# Nanobody substitutions against a Bacillota PHP domain protein

The target is a PHP domain protein from Bacillota: MIYLDLHTHTVVSGHAYSTLNENIAAAKENGLTIYGVSDHTPKMPGSTHLFYFRNLHVVPEFVQGIRVLKGAELNVLDVEGHVDLDESTLKMLDYAIASLHVPCFGTEHTEAENTQAMINAVQNPYVKILGHPDDSRYPIDQEAVVLACKATHTLVEVNNSSMNPKSSRVGGRENMLGMLRYCKQHGVPVLFGSDAHYCDAIGRFQRCEEVCAAAEFPASLIVNSNPELIFEYFNLKVE

Starting nanobody, numbered sequentially along the chain: DVQLQASGGGSVQAGGSLRLSCVASQNLDDNFVVGWYRQVPGSQRERVALIVLSVTDYAGSVEGRFTISRDNAKNSIYLQMNNLKPEDSAVYYCRALNGYLYWGQGTQVTVSS

This is the structural model for those sequences.
Amino acid sequence: MIYLDLHTHTVVSGHAYSTLNENIAAAKENGLTIYGVSDHTPKMPGSTHLFYFRNLHVVPEFVQGIRVLKGAELNVLDVEGHVDLDESTLKMLDYAIASLHVPCFGTEHTEAENTQAMINAVQNPYVKILGHPDDSRYPIDQEAVVLACKATHTLVEVNNSSMNPKSSRVGGRENMLGMLRYCKQHGVPVLFGSDAHYCDAIGRFQRCEEVCAAAEFPASLIVNSNPELIFEYFNLKVE
Amino acid sequence: DVQLQASGGGSVQAGGSLRLSCVASQNLDDNFVVGWYRQVPGSQRERVALIVLSVTDYAGSVEGRFTISRDNAKNSIYLQMNNLKPEDSAVYYCRALNGYLYWGQGTQVTVSS
């Protein structure tokens, strides 16, 4: 049973087309019990002001019987791993994803620089998930990144949208196979994310499941269907 | 710019030990990813050992026999190699990464049966 989807976008991200309630309804329809909202943070063009994130607490803990986690997909801004929300805002959230995005980080960096940016970003204690580390526009030392996630108790995302042939991300499936090999070798859990920009995609992980099958990746390291790992990483008990 | 100087290679019979040292020209802090690699002529460099933050990792062929360590006060990275085998014969390179990638010169390790 898949319990959760934590990488999701609403109209607030600026290039997504569903409301929060539409996403929650889609989560319920697809049999999830936990939904997380993780809109883009302010440096993403078309996204919202930090006040949106500071006010997420007005959304009830449960909506339509679905537990709603309040999160953000943070933009990594530089090689030093700085992100575009401050600590006072980050501590109000249930979780954060850290990601490299072209308009915020750029693609002019070397493999060593991209690797360091990710290693520094996962050292932020509020970052629980390293977002879509699967794009050849950001070449990385995959094993070093996986070991950094191990050191910082950070999940590696398996991003369903990155593997869509129409994705702007380059080499997503092949890069995720490489990441999964190292995650398997080092016992680092992964998290499936839909990266939904329209509610129909919420809780749909077919490409994640296919790439994990191809890697012979152990189900015991997939957080979305593992109650013990959900408790370990999010302090949530699932029923 | 960081320069790395590797040393401590040599010839040893199978079952012996060697300790490799790598000295950096500048301070290494904990954010540096540091490691040892080896290369046999005609092959690609292979990772032998790595330190990333608080985590150490080893190639399966050397696990239990080799130990990587670092001493930031001495700007140094070490590889203790015990129970050496002929297949460990290679040129060993230290590496450091902090947004730039730095390689040491190689040091030859030769293990005779």

Every structure and every effect on binding below is a computational prediction, and none has been measured.

## The CDR loops against the target helices

The first variant is Asn98Phe in CDR3, where the binder's asparagine only grazes target Gln116. The prediction is a worse binder than the starting design, which serves as the reference until a variant beats it. Phenylalanine makes the same marginal contact, and binder Arg47 loses its packing against target Glu143. The ring probably adds hydrophobic surface without finding anywhere to bury it.

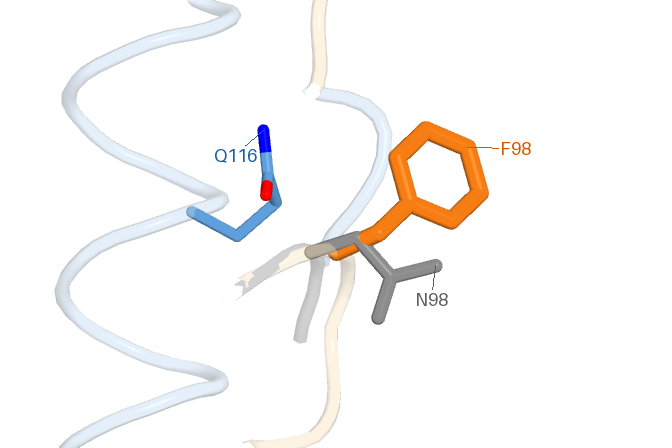
Asn98Phe beside target Gln116, with the old side chain in gray, the new one in orange and target residues in blue. Only one of the repeated predictions is pictured each time, with dashes for its possible hydrogen bonds; only those that persist from model to model count as bonds in the text.

Val52His changes a CDR2 residue that rests on target Ala144, Leu147 and Ala148. This variant is predicted to underperform the reference. The nanobody adopts a different pose, with its histidine against target Met1 and Gly31. Two alanines and a leucine make a nonpolar patch that likely suits compact valine better than a larger, polar ring.

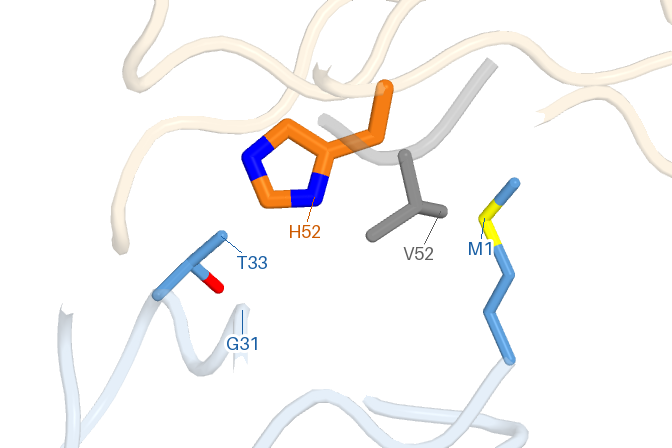
Val52His with target Met1, Gly31 and Thr33, the old binder laid onto the new pose.

In CDR1, Asn31Asp alters a side chain that hydrogen bonds to target Asn120 and Gln123. Predicted affinity is reduced. Both bonds disappear, and the aspartate makes only a backbone hydrogen bond to target Gln116. Aspartate has nearly the shape of asparagine, but its charged side chain cannot donate a hydrogen bond, which these two target amides may require.

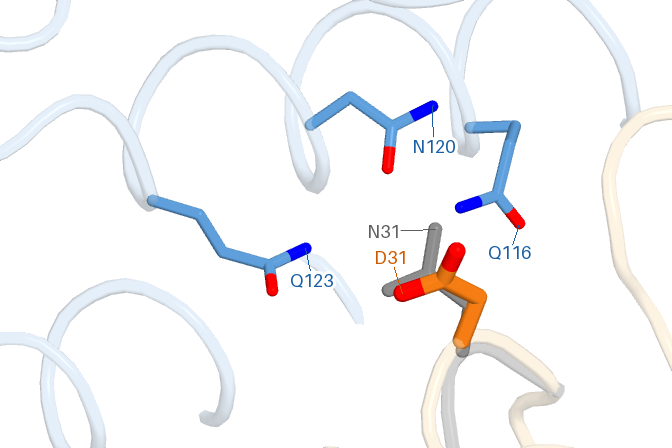
Asn31Asp with target Gln116, Asn120 and Gln123.

Leu53Met replaces the CDR2 leucine that sits against target Gln123, Ala148 and Ala151. Computed affinity goes down sharply. No reliable pose emerges, so there are no new contacts to inspect. Since methionine is also hydrophobic, the site may depend on leucine's branched, less flexible shape.

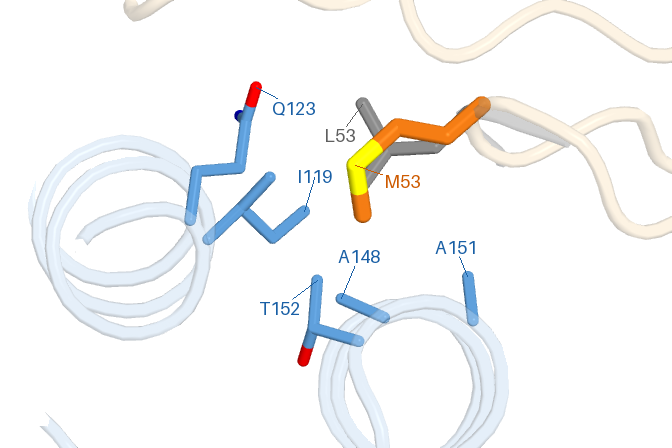
Leu53Met with target Ile119, Gln123, Ala148, Ala151 and Thr152.

Leu53Ser/Asn98Lys/Tyr100Asn changes that same leucine along with two CDR3 residues, Asn98 and Tyr100, which brush target Gln116 and Ala112 respectively. The result is a far worse predicted binder, and it cannot be placed on the target with confidence. Losing leucine's nonpolar packing is a plausible cause, although the three substitutions cannot be separated here.

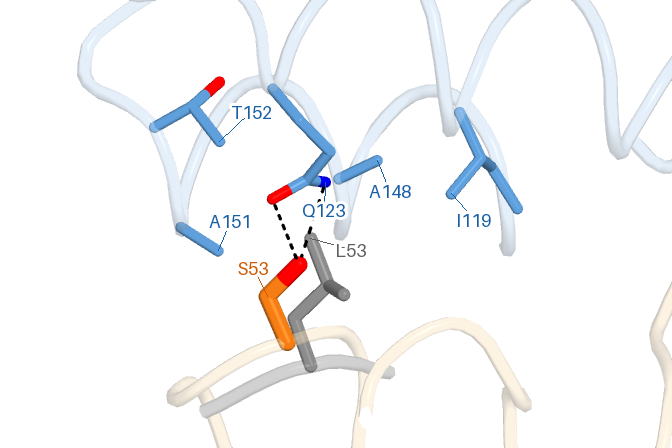
Leu53Ser with target Ile119, Gln123, Ala148, Ala151 and Thr152.

Val33Leu enlarges a CDR1 residue in light contact with target Ile119 and Ala144. In the model, this variant falls short of the reference. Leucine still skims target Ile119 but no longer reaches Ala144. The extra carbon buys no packing, though such faint contacts do little to explain the loss.

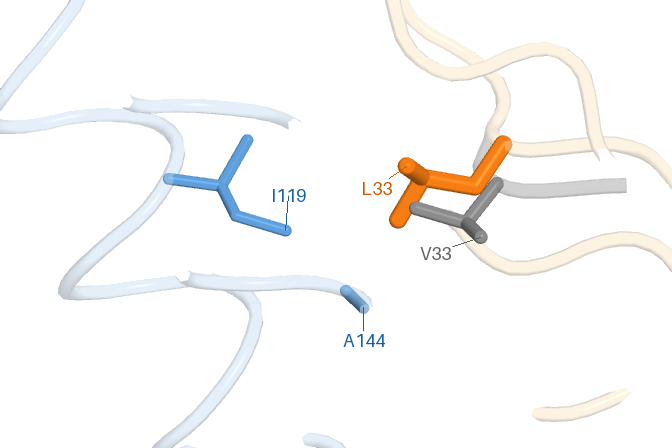
Val33Leu with target Ile119 and Ala144.

## CDR3 and the surface around target Ala112

Gly99Asn adds a side chain where the binder's glycine lies loosely against target Val79, Thr110, Ala112, Glu113 and Gln116. Expected affinity is lower, and the starting design remains the reference. The asparagine packs against target Val79 and hydrogen bonds to Glu80, while binder Arg47 loses its packing on target Glu143. The contacts do not clearly explain this result, but they show that an added hydrogen bond need not improve a design.

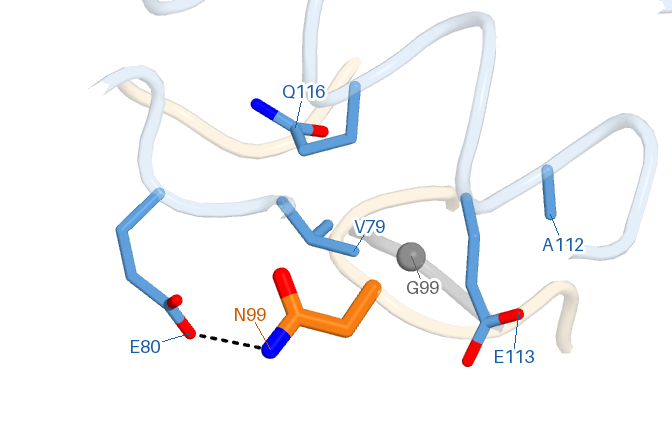
Gly99Asn with target Val79, Glu80, Ala112, Glu113 and Gln116.

Leu97Tyr/Leu101Thr changes two CDR3 leucines, of which Leu97 packs against target Ala112 and Leu101 only grazes it. Predicted affinity goes up by a large margin, and this variant becomes the reference. Tyr97 packs against target Ala112 and Thr115 and hydrogen bonds to Asp141, while Thr101 stays peripheral.

Elsewhere, binder Asn31 gains a backbone hydrogen bond to target Gln116, and binder Leu50 and Val55 gain packing on target Ala144 and Leu147 respectively. The binder gives up the salt bridge from Arg95 to target Asp141, along with the packing of Arg47 on target Glu143 and of Val55 on target Lys150. Tyrosine looks like the main contributor, because its ring can cover the helix while its hydroxyl reaches a loop carboxylate, but neither substitution is tested alone.

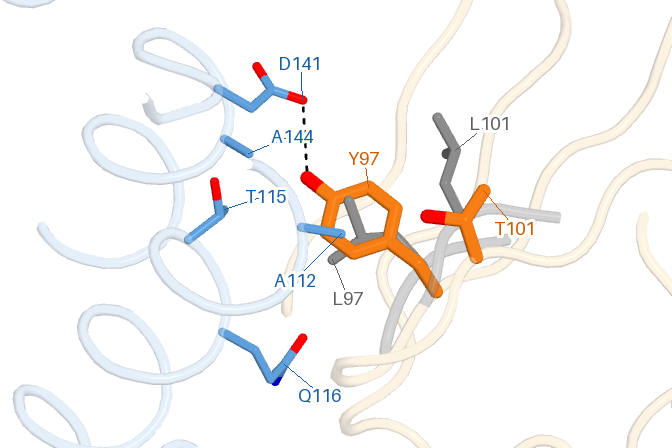
Leu97Tyr/Leu101Thr with target Ala112, Thr115, Gln116, Asp141 and Ala144.

## Contact residues and their neighbors across the CDRs

Asn31Gly/Val52Phe/Tyr97Gln involves all three loops. Binder Asn31 hydrogen bonds to target Gln116, Asn120 and Gln123, binder Val52 covers the patch around target Leu147, and binder Tyr97 engages target Ala112, Thr115 and Asp141. The computed outcome is a much weaker binder, with no dependable pose. Glycine removes an amide, phenylalanine may crowd the patch, and glutamine lacks a flat ring for packing. Any or all of these could be responsible.

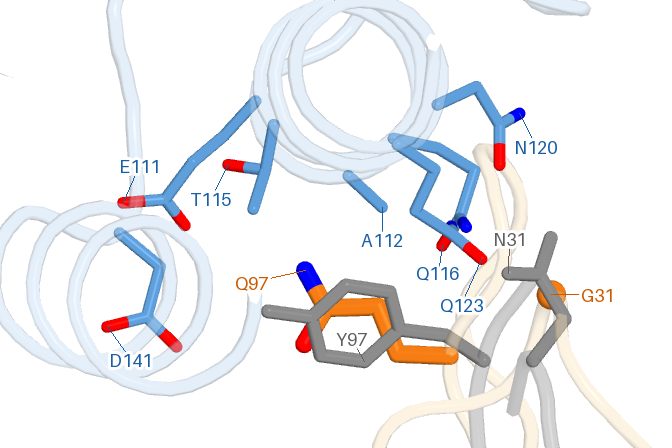
Tyr97Gln and Asn31Gly laid onto the earlier design's pose, with target Glu111, Ala112, Thr115, Gln116, Asn120, Gln123 and Asp141.

Phe32Ser/Thr56Ile changes one residue each in CDR1 and CDR2, neither in steady contact with the target. The variant is predicted to trail the reference by a wide margin. The new residues make no steady contact either, but others shift. Binder Leu50 leaves target Ala144, and binder Asp57 loses packing on target Glu143 and a hydrogen bond to Gln185. Meanwhile, binder Val55 regains target Lys150 and binder Arg95 regains its salt bridge. The effect appears indirect, perhaps because Phe32 helps hold the binder's loops in shape.

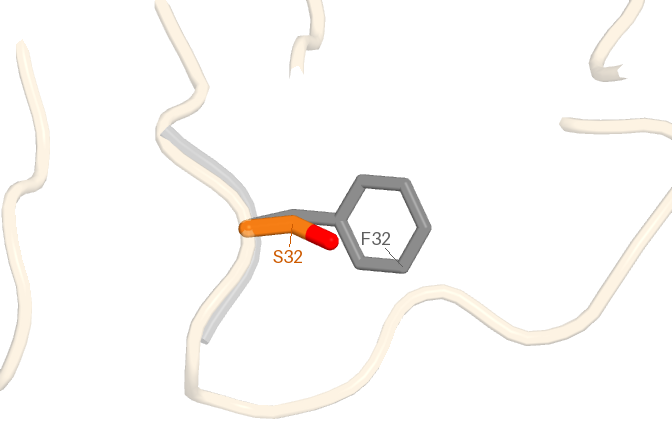
Phe32Ser, with no target residue close enough to be drawn.

Next is Asp30Gly/Val55Glu/Gly99Ala. Binder Asp30 has no steady target contact, Val55 lies against target Leu147 and Ala151, and binder Gly99 skims the surface around target Ala112. Modelled affinity is improved, and all three substitutions carry forward into the reference.

Glu55 keeps valine's contacts and adds both packing and a salt bridge with target Lys150. On the binder, Gly30 makes no steady contact, Ala99 stays marginal, and Val33 takes over from Leu50 in packing against target Ala144. Glutamate plausibly fits because its methylenes lie on the helix while its charge meets the lysine, but the gain belongs to the three substitutions together.

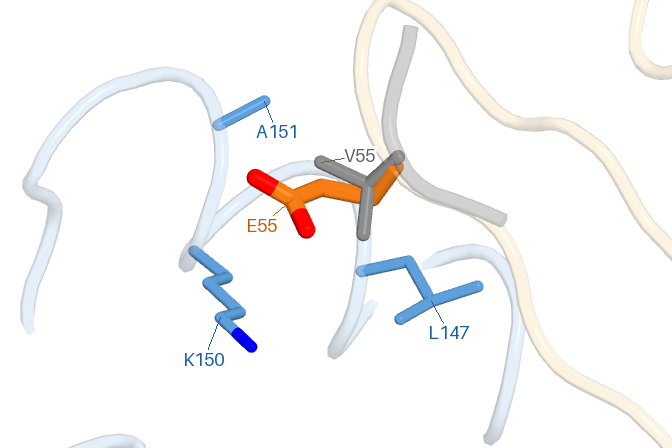
Val55Glu with target Leu147, Lys150 and Ala151.

Tyr97Lys replaces the ring that rests on target Ala112 and Thr115 and hydrogen bonds to Asp141. Predicted affinity drops steeply, and no trustworthy pose remains. Lysine could in principle pair with the target's aspartate, but a flexible charged chain apparently cannot supply the packing that tyrosine, or the original leucine, provides.

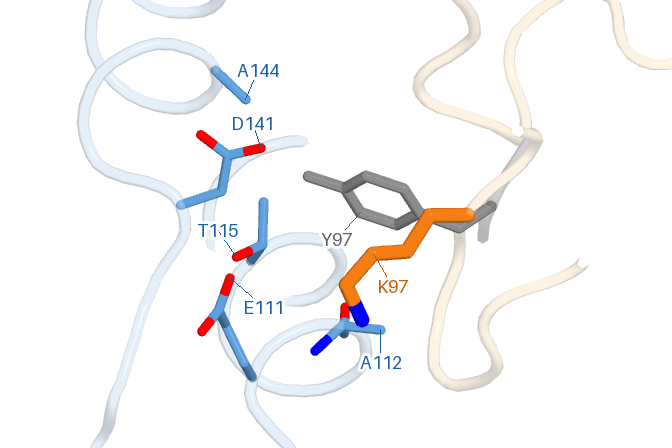
Tyr97Lys laid onto the earlier design's pose, with target Glu111, Ala112, Thr115, Asp141 and Ala144.

## The rim of the interface in CDR2 and CDR3

Asp57Gly removes a CDR2 side chain that packs against target Glu143 and His186 and hydrogen bonds to Gln185, with its charge close to that of Glu143. The prediction is a better binder, which becomes the reference. Glycine only brushes target Glu143, Leu147 and His186, and binder Leu50 regains its packing on target Ala144. Relieving the repulsion between two carboxylates likely outweighs the lost contacts, although added backbone freedom could also help.

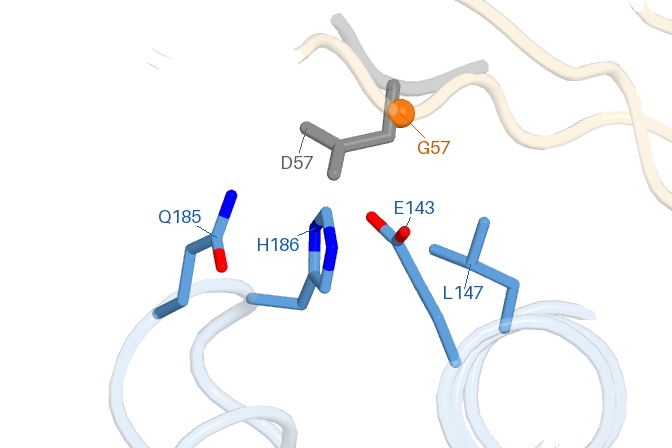
Asp57Gly with target Glu143, Leu147, Gln185 and His186.

Ala99Asn returns to CDR3, where the alanine lightly touches target Val79, Thr110, Ala112, Glu113 and Gln116. The variant roughly matches the reference in predicted binding, so alanine stays. Asparagine adds target Glu80 to these glancing contacts but engages nothing firmly. It was unfavorable in place of glycine in the starting design, so its effect may depend on the rest of the binder, and it helps in neither setting.

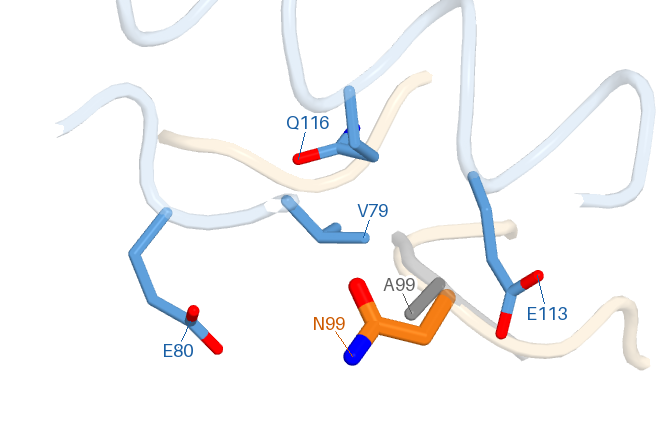
Ala99Asn with target Val79, Glu80, Glu113 and Gln116.

In Asp29Phe/Glu55Ala/Thr56Ile, the binder's Asp29 has no steady target contact, its Glu55 holds the salt bridge to target Lys150 and packs along that helix, and its Thr56 now grazes target Leu147 and His186. Computed affinity is essentially unchanged, and the reference is kept.

Ala55 retains only target Leu147, while binder Phe29 and Ile56 add no contacts. Binder Val52 gains packing on target Ile119, and binder Tyr58 gains a backbone hydrogen bond to target Gln185. Either these gains offset the lost salt bridge, or the bridge is worth little. The tolerance of Thr56Ile here also points toward Phe32Ser as the problem in the earlier pair, though the backgrounds differ.

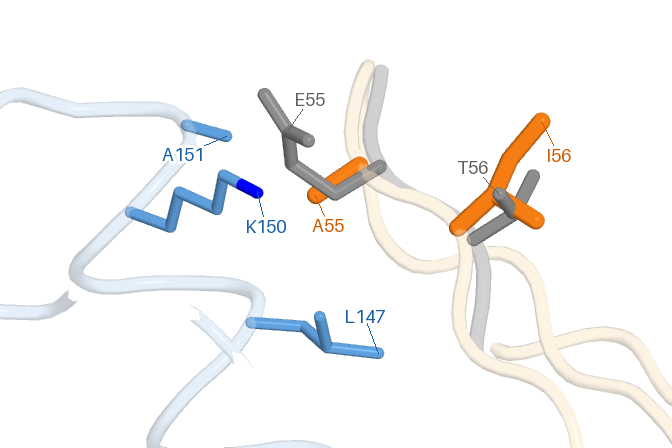
Glu55Ala and Thr56Ile with target Leu147, Lys150 and Ala151.

Ser54Gln/Thr56Val/Asn98Ile changes a serine that grazes target Ala151, the threonine beside target Leu147 and His186, and an asparagine that now packs against target Gln116. Expected affinity goes down substantially. Gln54 packs against target Ala151 and hydrogen bonds to its backbone, while binder Val56 and Ile98 keep the earlier contacts. Binder Tyr97 loses its packing on target Asp141. These changes hardly explain so large a drop. A hydrophobic residue at binder position 98 may be a poor partner for target Gln116, as Asn98Phe also suggests, but this variant does not isolate it.

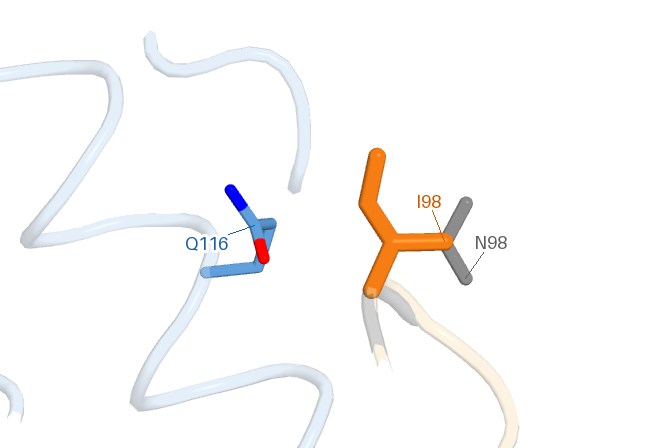
Asn98Ile beside target Gln116.

## The whole interface

The best design overall carries Asp30Gly/Val55Glu/Asp57Gly/Leu97Tyr/Gly99Ala/Leu101Thr. It is predicted to bind far better than the starting nanobody, and its interface is modelled with confidence.

Final sequence: DVQLQASGGGSVQAGGSLRLSCVASQNLDGNFVVGWYRQVPGSQRERVALIVLSETGYAGSVEGRFTISRDNAKNSIYLQMNNLKPEDSAVYYCRAYNAYTYWGQGTQVTVSS

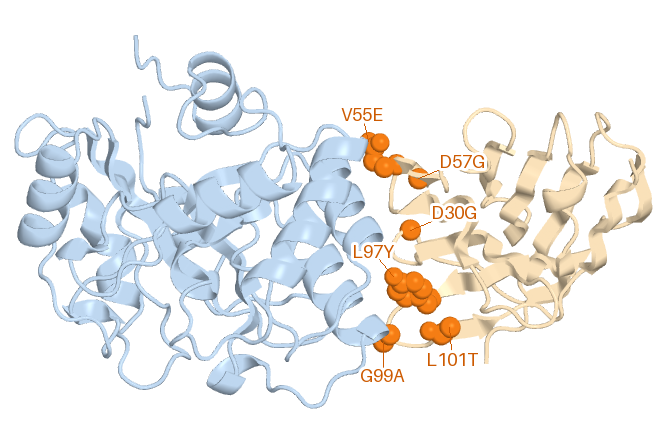
The final complex, with the target in pale blue, the binder in pale orange and the side chains that differ from the start as orange spheres.

The predictions favor a binder that covers the target helix from Ala144 to Ala151 with branched aliphatic side chains, here the binder's Val33, Leu50, Val52 and Leu53. Around that patch they favor matched polar groups: asparagine at binder position 31 for target Asn120 and Gln123, and tyrosine at binder position 97 to cover target Ala112 and Thr115 while bonding to Asp141. Framework Arg47 pairs with target Asp141 and Glu143 in both the starting and final designs, although no variant tests it.

At the binder's rim, the predictions prefer glycine to aspartate at position 57 and support keeping asparagine at 98. Glutamate at 55 complements target Lys150 but appears replaceable, and a small residue is enough at binder position 99.

The changes they argue against in the binder are a negative charge at 31 or beside target Glu143, bulky rings at 52, replacement of Leu53, lysine at 97 and hydrophobic residues at 98. Binder Phe32 is probably best kept as well, even though it makes no steady contact with the target.